The target is a TlpA family protein disulfide reductase from Pseudomonadota.

Target sequence: MTYRFLRCTGLILTIVLLTACGRSGNGEASTPTPAVAPAATAQSAPAPKDHPRLRVQTLDGKDWDLAQQRGKWVLVNYWATWCGPCLQEMPELSAMAAMRQHIVVIGLAYDEAEPTELRAFLAQHPVTYPIARVSVYSPPEDFGVPRTLPTSWLIGPDGRVVRKYSSQVTARMLDDDIAAHGGPKAG

Starting binder sequence: SEEVDEFLMERYQELEELFQRYLNGEISSKEAQKEMEEIFETLEPVAEMGNEEKVEEFYEELAEEYKEADAFIYGQIKYHFREFRKRMRARR

Co-folded model of the target and the binder:
């Protein structure tokens, strides 16, 4: 007997409750509540005086430290190899990282894939910006755990969080947000 | 079949209730992490008693249920499943 069959058979009566709670829970608790993301209105940003810390090792073995990116706008991008929307935005993030001198991108692979698996994946899905693995078990504290992927943070040149995106980002969205917060417009 | 199946079903329900509390904001990610680790640990002896395939099915079904629901929950399930399989291979 498979566990799924046992679950369905054993839980039909409980599923009337769990379907109410589970579907309520699924309806309510399968929130990642993306409606927050469309409030691309500056929600409760900016993170006022908080300067999140991030120090990681990139896949090519180099140390990368957010504190060393002062003077630049930084996009911290959580993604995973199993995340279709993440892969869809990568070409545009690569283009921005390559073409905009005022923007730095760091990709945080929130993924259980081992380094060799991740390198093989990136050989088929190349990017122009550094990638670091983060532990899904113990992700970077100052950024918390992602509810949805992709999730990105825009960090200003002073290290302050300007915006959180809980969905795909585009070059236009980033350019507009940077310009609205005193940065250059890319065109 | 019946004692193991009942045990696994109870653990599965415990995880679903735990994940609901997390999704509702009733507990932090660190609290959820601790509680789910404790539950996943109870699966090791069951697998060692000759039920490895049933425990693998447990992880697979749990991962499928949460695959699009929450990145933290899904990430934790896949992490623990990967660690489980590493430990099972090391015993062989």
């Amino acid at each position: 007997m498979t566990y799924r069959f046992l679950r369905c058979t054993g839980l039909i009566l409980t599923i009337v409750l769990l379907t109410a709670c589970g579907r309520s829970g699924n309806g309510e608790a399968s929130t990642p509540t993306p409606a927050v993301a469309p409030a691309a209105t500056a929600q409760s940003a900016p993170a006022p005086k908080d300067h999140p810390r991030l120090r990681v090792q990139t896949l090519d073995g180099k140390d990368w430290d957010l504190a060393q990116q002062r003077g630049k706008w930084v996009l911290v991008n959580y993604w995973a190899t199993w995340c279709g929307p993440c892969l869809q935005e990568m070409p545009e993030l690569s283009a921005m990282a390559a073409m905009r001198q005022h923007i730095v991108v760091i990709g945080l692979a929130y993924d259980e894939a081992e380094p060799t698996e991740l390198r093989a994946f990136l050989a088929q899905h190349p990017v122009t910006y550094p990638i670091a693995r983060v532990s899904v078990y113990s992700p970077p504290e100052d950024f918390g755990v992602p509810r949805t992927l992709p999730t990105s943070w825009l960090i200003g040149p002073d290290g302050r969080v300007v915006r959180k995106y809980s969905s795909q980002v585009t070059a236009r969205m980033l350019d507009d947000d940077i310009a609205a917060h005193g940065g250059p417009k890319a065109g | 079949s019946e004692e193991v199946d009942e045990f696994l079903m109870e653990r599965y329900q415990e995880l679903e209730e735990l994940f609901q509390r997390y999704l509702n904001g009733e507990i932090s990610s660190k609290e959820a992490q601790k509680e789910m680790e404790e539950i996943f640990e109870t699966l090791e002896p069951v697998a060692e008693m000759g039920n490895e395939e049933k425990v693998e099915e447990f992880y697979e079904e749990l991962a499928e249920e949460y695959k699009e629901a929450d990145a933290f929950i899904y990430g934790q399930i896949k992490y623990h499943f990967r660690e489980f399989r590493k430990r099972m291979r090391a015993r062989r």

All structures and binding effects here are computed predictions, so experiments might show something different.

## Trial 1: Y22F and K78R

In the starting binder, the first parent, Y22 lies against target R147 and hydrogen-bonds to it, while K78 forms a salt bridge with target E112. With Y22F and K78R, predicted affinity is higher.

The binder shifts, and F22 stays against R147 without the hydrogen bond. R78 keeps the salt bridge and also reaches target W82. Its flat guanidinium group may suit a site shared by an acid and an aromatic ring, though either substitution could account for the gain. Both carry forward.

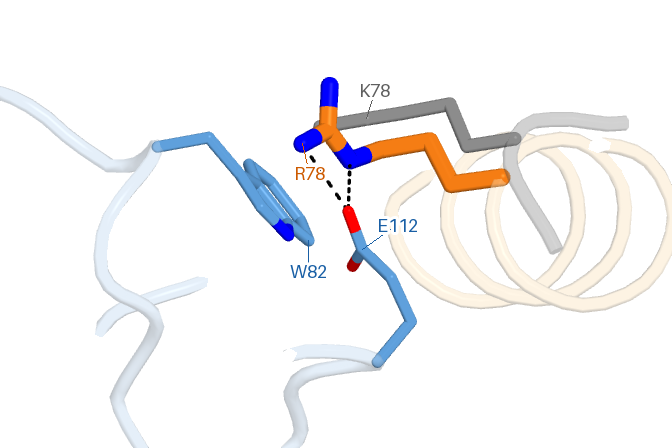
K78R beside target W82 and E112, with the old side chain gray, the new one orange and target residues blue. Throughout, dashed lines are the polar contacts of just the one model drawn; the text follows the consensus of the predictions, so the two can differ.

## Trial 2: Q76N and R78K

Q76N shortens a helix 4 side chain that hydrogen-bonds to the backbone of target V136. R78K replaces the arginine touching target W82 and E112. Predicted affinity is about the same, and the parent stays.

N76 only grazes the target, and K78 holds E112 but loses W82. These lost contacts do not explain the unchanged outcome.

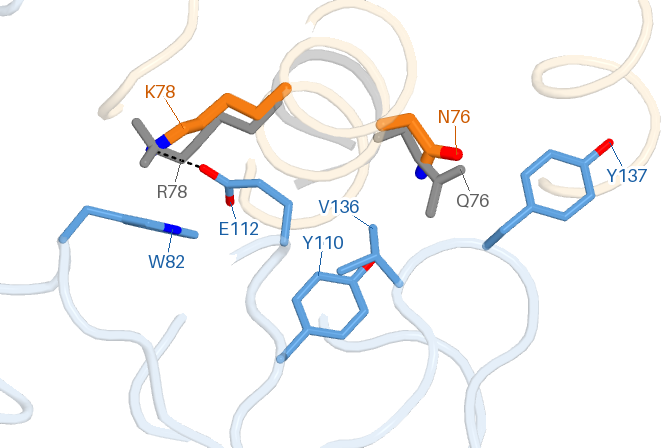
R78K and Q76N with target W82, Y110, E112, V136 and Y137.

## Trial 3: L23M and Q76N

Q76N again replaces the glutamine bonded to the backbone of target V136, now alongside L23M, at a helix 1 position that just brushes target R147. The pair is predicted to strengthen binding and enters the parent.

M23 is as marginal a contact as leucine was, and N76 gives up the hydrogen bond, so the contacts offer no clear reason for the gain. The difference from trial 2 could come from having M23, keeping R78, or both.

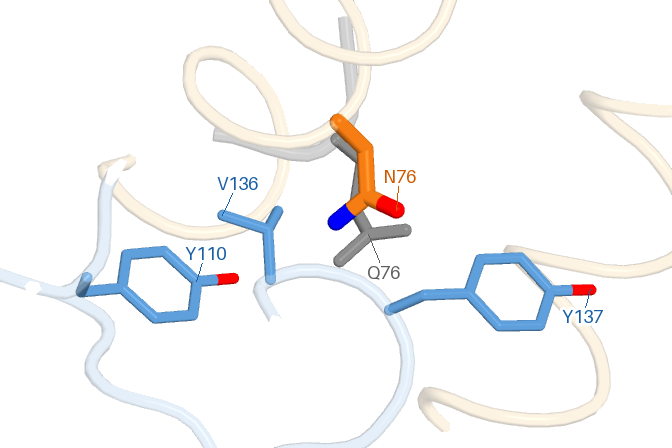
Q76N near target Y110, V136 and Y137.

## Trial 4: Q33I and G75V

Binder Q33, in helix 2, rests on target Y137 and hydrogen-bonds to its backbone. G75, in helix 4, scarcely reaches target Y110 and V136. Q33I with G75V is strongly favored by the calculation, and this design becomes the parent.

V75 nestles against target W82, Y110, D111 and V136, while I33 stays on Y137. Binder N76 gains a hydrogen bond to the V136 backbone, and binder E37 loses its bond to Y137. Valine plausibly fills space that glycine left empty and steadies the helix, although I33 may share the credit.

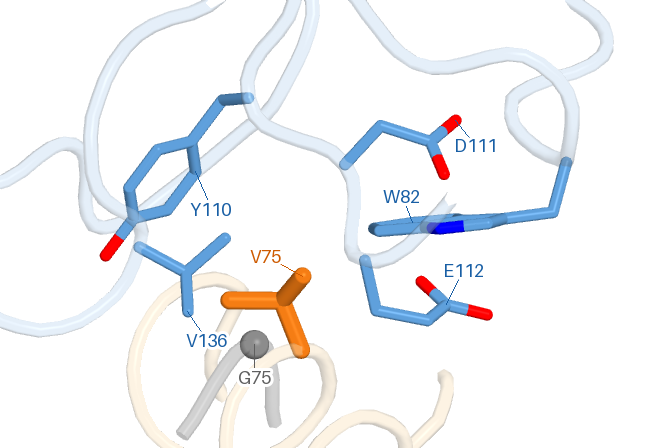
G75V among target W82, Y110, D111, E112 and V136.

## Trial 5: Q13D and E26Q

Q13D places an acid where glutamine leans on target R7, and E26Q neutralizes a binder loop residue with no lasting target contact. The calculation has no real preference, so the parent is kept.

D13 forms a salt bridge with R7, but the bridge from binder R82 to target E114 disappears. The gain and loss may offset each other: a new charge pair need not improve the whole interface.

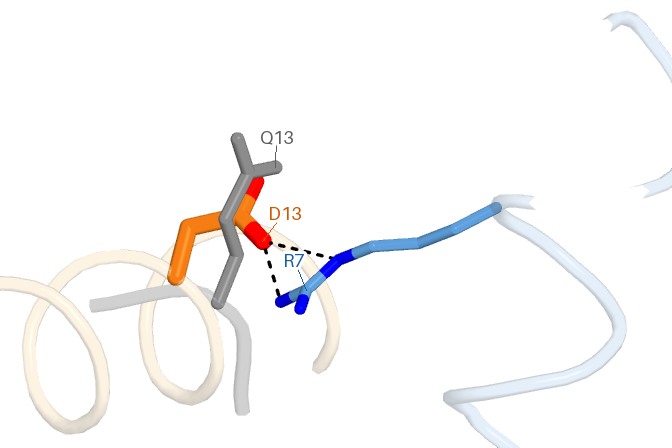
Q13D next to target R7.

## Trial 6: L8I and S29T

Binder L8 touches target Y3, and binder S29 touches target V145. L8I and S29T together are predicted to weaken binding, and neither is kept.

T29 still meets V145, but I8 loses Y3. The binder shifts, breaking the salt bridges from its E16 and K30 to target R7 and E141. Both new side chains branch close to the backbone, which may fit these helical positions poorly.

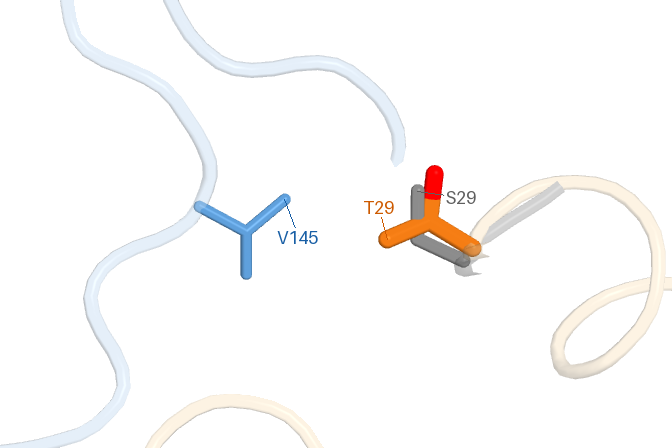
S29T by target V145, with the old binder overlaid on the new pose.

## Trial 7: D5Y and R78H

D5Y changes a residue resting on target M1, and R78H changes the arginine that spans target W82 and E112. By the model, this variant is much less likely to bind, and it is dropped.

Y5 still touches M1. H78 remains beside E112 but loses both the salt bridge and W82, and binder R82 loses its bridge to target E114. Histidine is shorter than arginine and mostly neutral, so it probably serves this acidic patch poorly, though a cost from Y5 cannot be excluded.

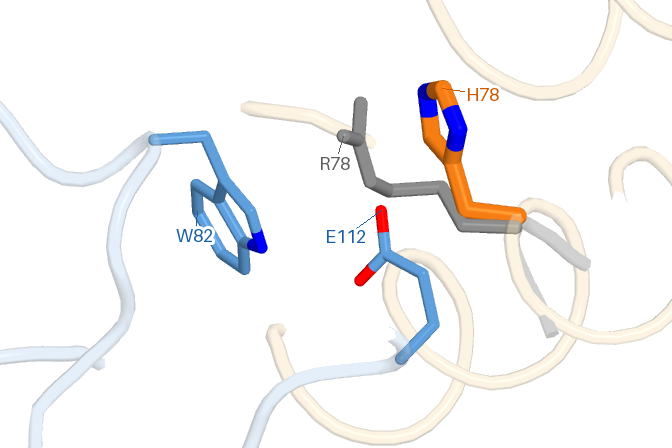
R78H with target W82 and E112.

## Trial 8: D5E and R78K

The same binder positions, one on target M1 and the other on target W82 and E112, now receive D5E and R78K. Predicted affinity hardly changes, and the parent stands.

E5 has no persistent contact, while K78 keeps the salt bridge and here also touches W82. Read with trial 7, this suggests that a long, positive side chain at binder position 78 matters more than contact with M1.

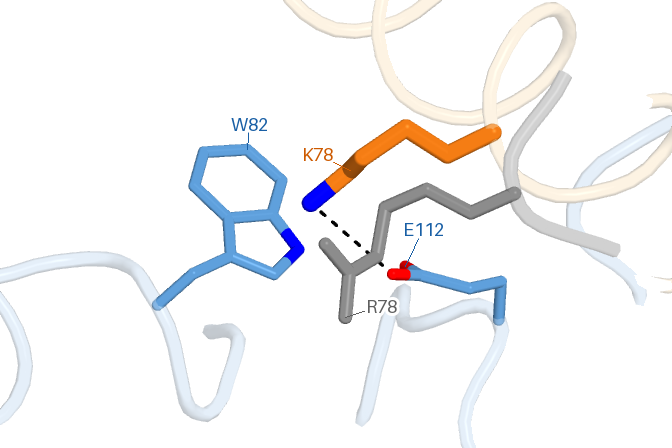
R78K alongside target W82 and E112.

## Trial 9: E16Q and V75R

E16Q removes the charge that pairs with target R7. V75R puts a long, charged residue where valine sits among target W82, Y110, D111 and V136. Predicted affinity is far lower, and both are discarded.

Q16 loses the salt bridge. R75 keeps valine's neighbors and adds hydrogen bonds to the backbones of target D111 and V134, but binder N76 comes away from V136. Crowding and the cost of burying a charge may outweigh the new bonds, and the lost bridge may add to the penalty.

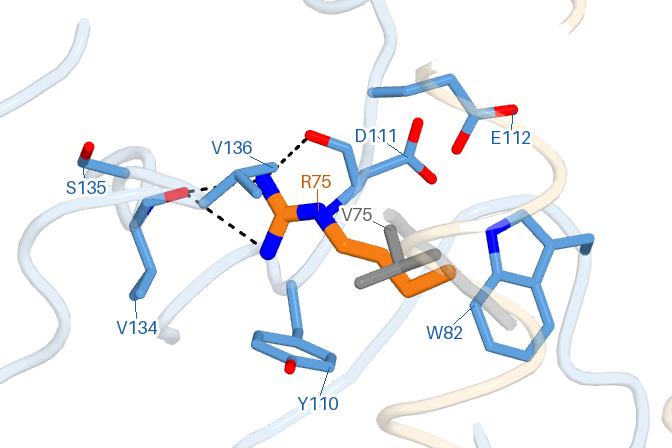
V75R amid target W82, Y110, D111, V134 and V136.

## Trial 10: Y12E and R82Y

Binder Y12 lies on target Y3 and R4, while binder R82 touches target E112 and forms salt bridges with E114 and E117. The calculation strongly disfavors Y12E with R82Y, leaving the parent in place.

The binder docks differently, with E12 against target F5 and Y82 against target P139 and V145. Removing an aromatic contact and a charged anchor together probably leaves too little to hold the earlier arrangement.

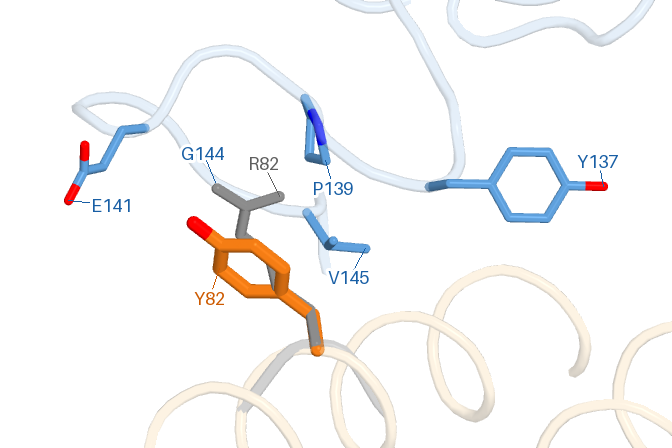
R82Y near target Y137, P139, E141 and V145, with the old binder superimposed on the new pose.

## Trial 11: G25L and Y74A

G25L adds a side chain to a binder loop position with no stable target contact, and Y74A removes a ring that rests on target W82. The pair is predicted to weaken binding greatly and is set aside.

L25 only skims target R147, and A74 hardly reaches W82. Lost aromatic packing is a likely cause, but the loop may also need backbone angles that glycine adopts more easily than leucine.

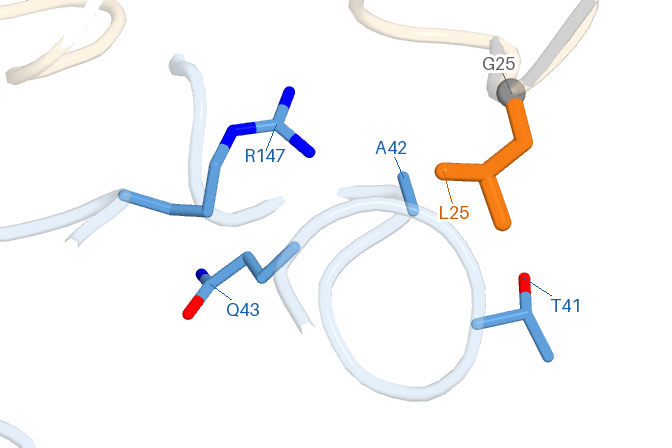
G25L with target T41, A42, Q43 and R147, the old binder laid over the new pose.

## Trial 12: I33R and R78K

I33R replaces the isoleucine on target Y137, and R78K again replaces the arginine on target W82 and E112. The result is far less likely to bind, by the model, and is not kept.

R33 touches Y137 and hydrogen-bonds to its backbone, while K78 retains only E112. Binder K30 loses its salt bridge to target E141, and binder N76 its bond to target V136. Since R78K appears in two neutral trials, I33R is the likelier cause, perhaps because its length and charge disturb nearby contacts.

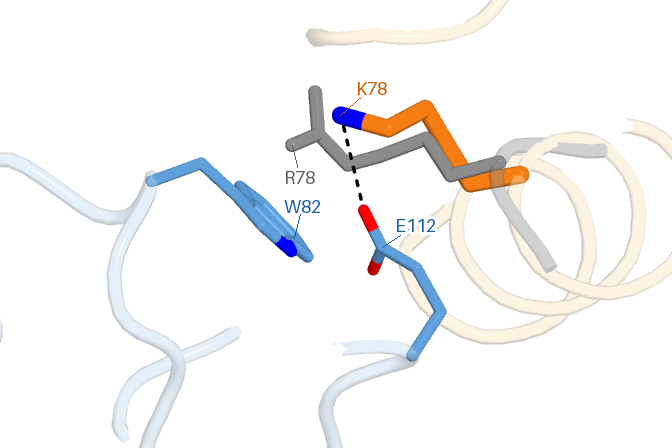
R78K shown with target W82 and E112.

## Trial 13: E16Y and F22Q

In the parent, E16 pairs with target R7 and F22 lies against target R147. E16Y and F22Q give lower predicted affinity, so the parent remains.

Y16 touches target R7 and L11 but cannot form a salt bridge, and Q22 trades packing for a hydrogen bond to R147. The charge pair, the ring against R147, or both seem to be worth more than their replacements.

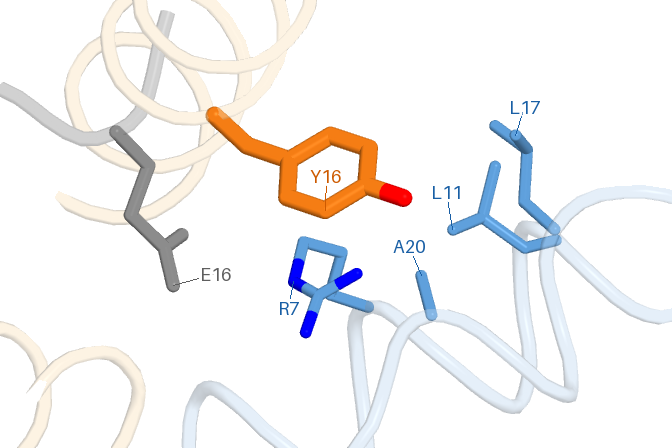
E16Y with target R7, L11, L17 and A20.

## Trial 14: Y79F and R82M

Y79F takes the hydroxyl off a ring touching target E112, V136 and Y137. R82M removes the charge that pairs with target E114 and E117. By the model, binding is about as likely as before, and the parent is retained.

The binder shifts, with F79 still on E112 and V136 and M82 on E112. Both salt bridges from position 82 are gone, which suggests that they are dispensable here and that their loss alone may not explain trial 10.

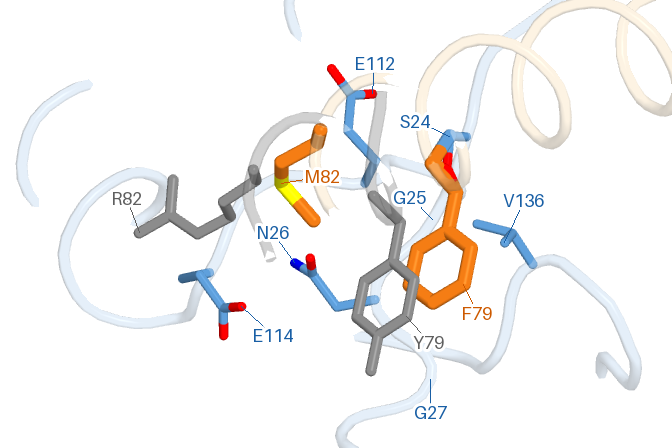
Y79F and R82M with target residues including E112, E114 and V136.

## Trial 15: N24W and D70A

N24W enlarges a binder residue that makes no regular contact with the target. D70A removes the loop acid that forms a salt bridge with target R147. This pair is strongly disfavored by the calculation and goes no further.

W24 finds no partner, A70 barely reaches R147, and binder A71 stops packing against that arginine as the pose shifts. D70 probably helps hold R147 against the start of helix 4, though its effect is not separated from that of the bulky tryptophan.

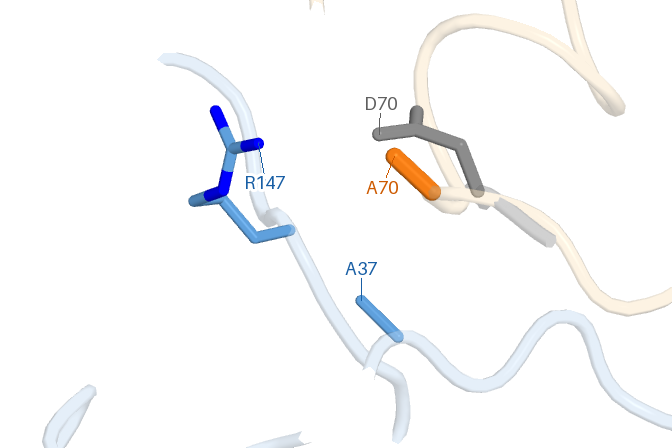
D70A with target A37 and R147, the old binder placed on the new pose.

## Trial 16: Y12F and Y74L

Y12F and Y74L replace two binder tyrosines, the first on target Y3 and R4 and the second on target W82. Binding is predicted to weaken, and the tyrosines stay.

F12 keeps only Y3. L74 still touches W82, but the binder moves and its N76 loses hold of target V136. Together with trial 11, this hints that W82 prefers an aromatic partner at position 74, although each trial includes a second substitution.

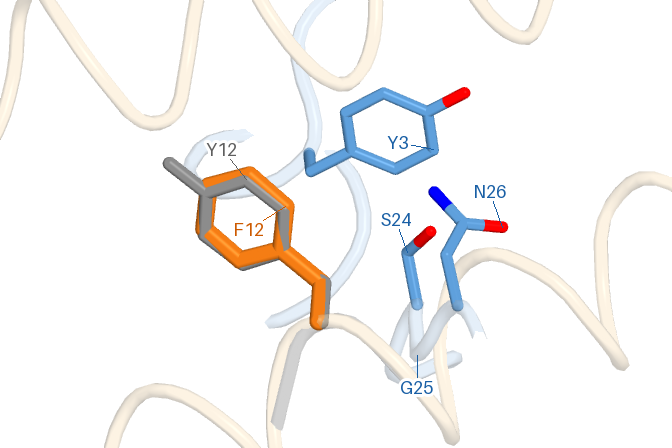
Y12F near target Y3, S24, G25 and N26, with the old binder overlaid on the new pose.

## Trial 17: I33W and D70K

I33W puts a large ring where isoleucine meets target Y137, and D70K reverses the charge paired with target R147. Predicted affinity is much lower, so neither carries forward.

W33 stays on Y137, but K70 makes only glancing contact with R147, and the binder shifts. Repulsion between the positive charges or tryptophan's bulk could contribute. Trial 15 also loses this salt bridge and also fares much worse, which points to the missing acid as a shared cause.

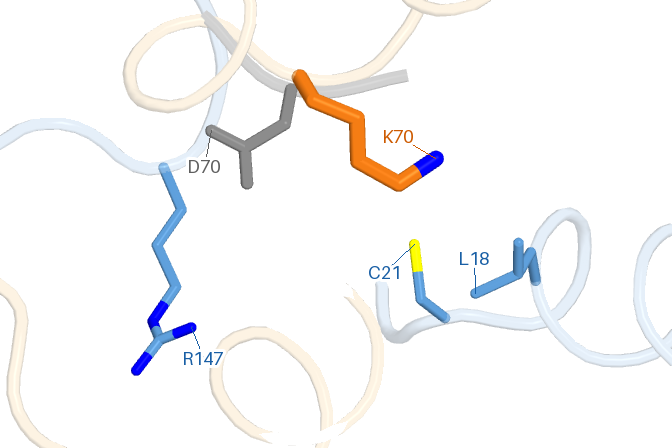
D70K with target L18, C21 and R147.

## Trial 18: F22Y and Y79H

F22Y restores the starting tyrosine beside target R147, and Y79H shrinks the ring that touches target E112, V136 and Y137. The calculation disfavors the pair, and the parent is unchanged.

In a shifted pose, Y22 rests on R147 without its original hydrogen bond. H79 touches and hydrogen-bonds to Y137 but leaves E112 and V136. Phenylalanine keeps those two contacts in the neutral trial 14, so a larger, less polar ring may fit better, though F22Y may also carry a cost.

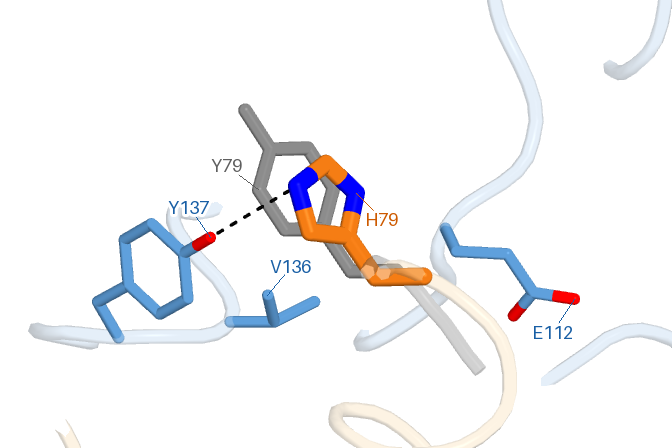
Y79H among target E112, V136 and Y137.

## The final design

The best design is the parent established in trial 4. It carries Y22F, L23M, Q33I, G75V, Q76N and K78R, its predicted affinity is far higher than the starting binder's, and its interface is modelled with confidence.

Final binder sequence: SEEVDEFLMERYQELEELFQRFMNGEISSKEAIKEMEEIFETLEPVAEMGNEEKVEEFYEELAEEYKEADAFIYVNIRYHFREFRKRMRARR

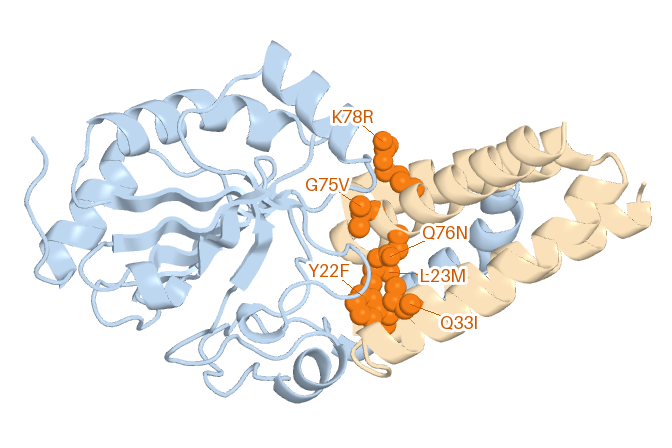
The final complex, with the target pale blue, the binder pale orange and side chains that differ from the start as orange spheres.

## What this target wants

Because substitutions come in pairs, preferences at single positions are inferences. The predictions favor a binder whose helix 4 fits closely against target W82, Y110, E112 and V136. That means a compact hydrophobic residue such as valine at binder position 75, large aromatic rings at 74 and 79, and arginine or lysine at 78. Binder N76 supplies a hydrogen bond to the V136 backbone, while the charge at binder position 82 appears optional.

Around target R147, they favor an acid at binder position 70 and phenylalanine at 22, with binder A71 and F72 bonding backbone to backbone with target R147 and P146. Isoleucine at binder position 33 suits target Y137. On helix 1, tyrosine at 12 and an acid at 16 suit target Y3, R4 and R7.

The predictions disfavor designs that put arginine at binder position 33 or 75, remove the charge at 16, 70 or 78, or replace the ring at 74 with an aliphatic side chain. Added hydrogen bonds do not rescue such designs, and close packing with well-matched charges is the better guide to predicted affinity.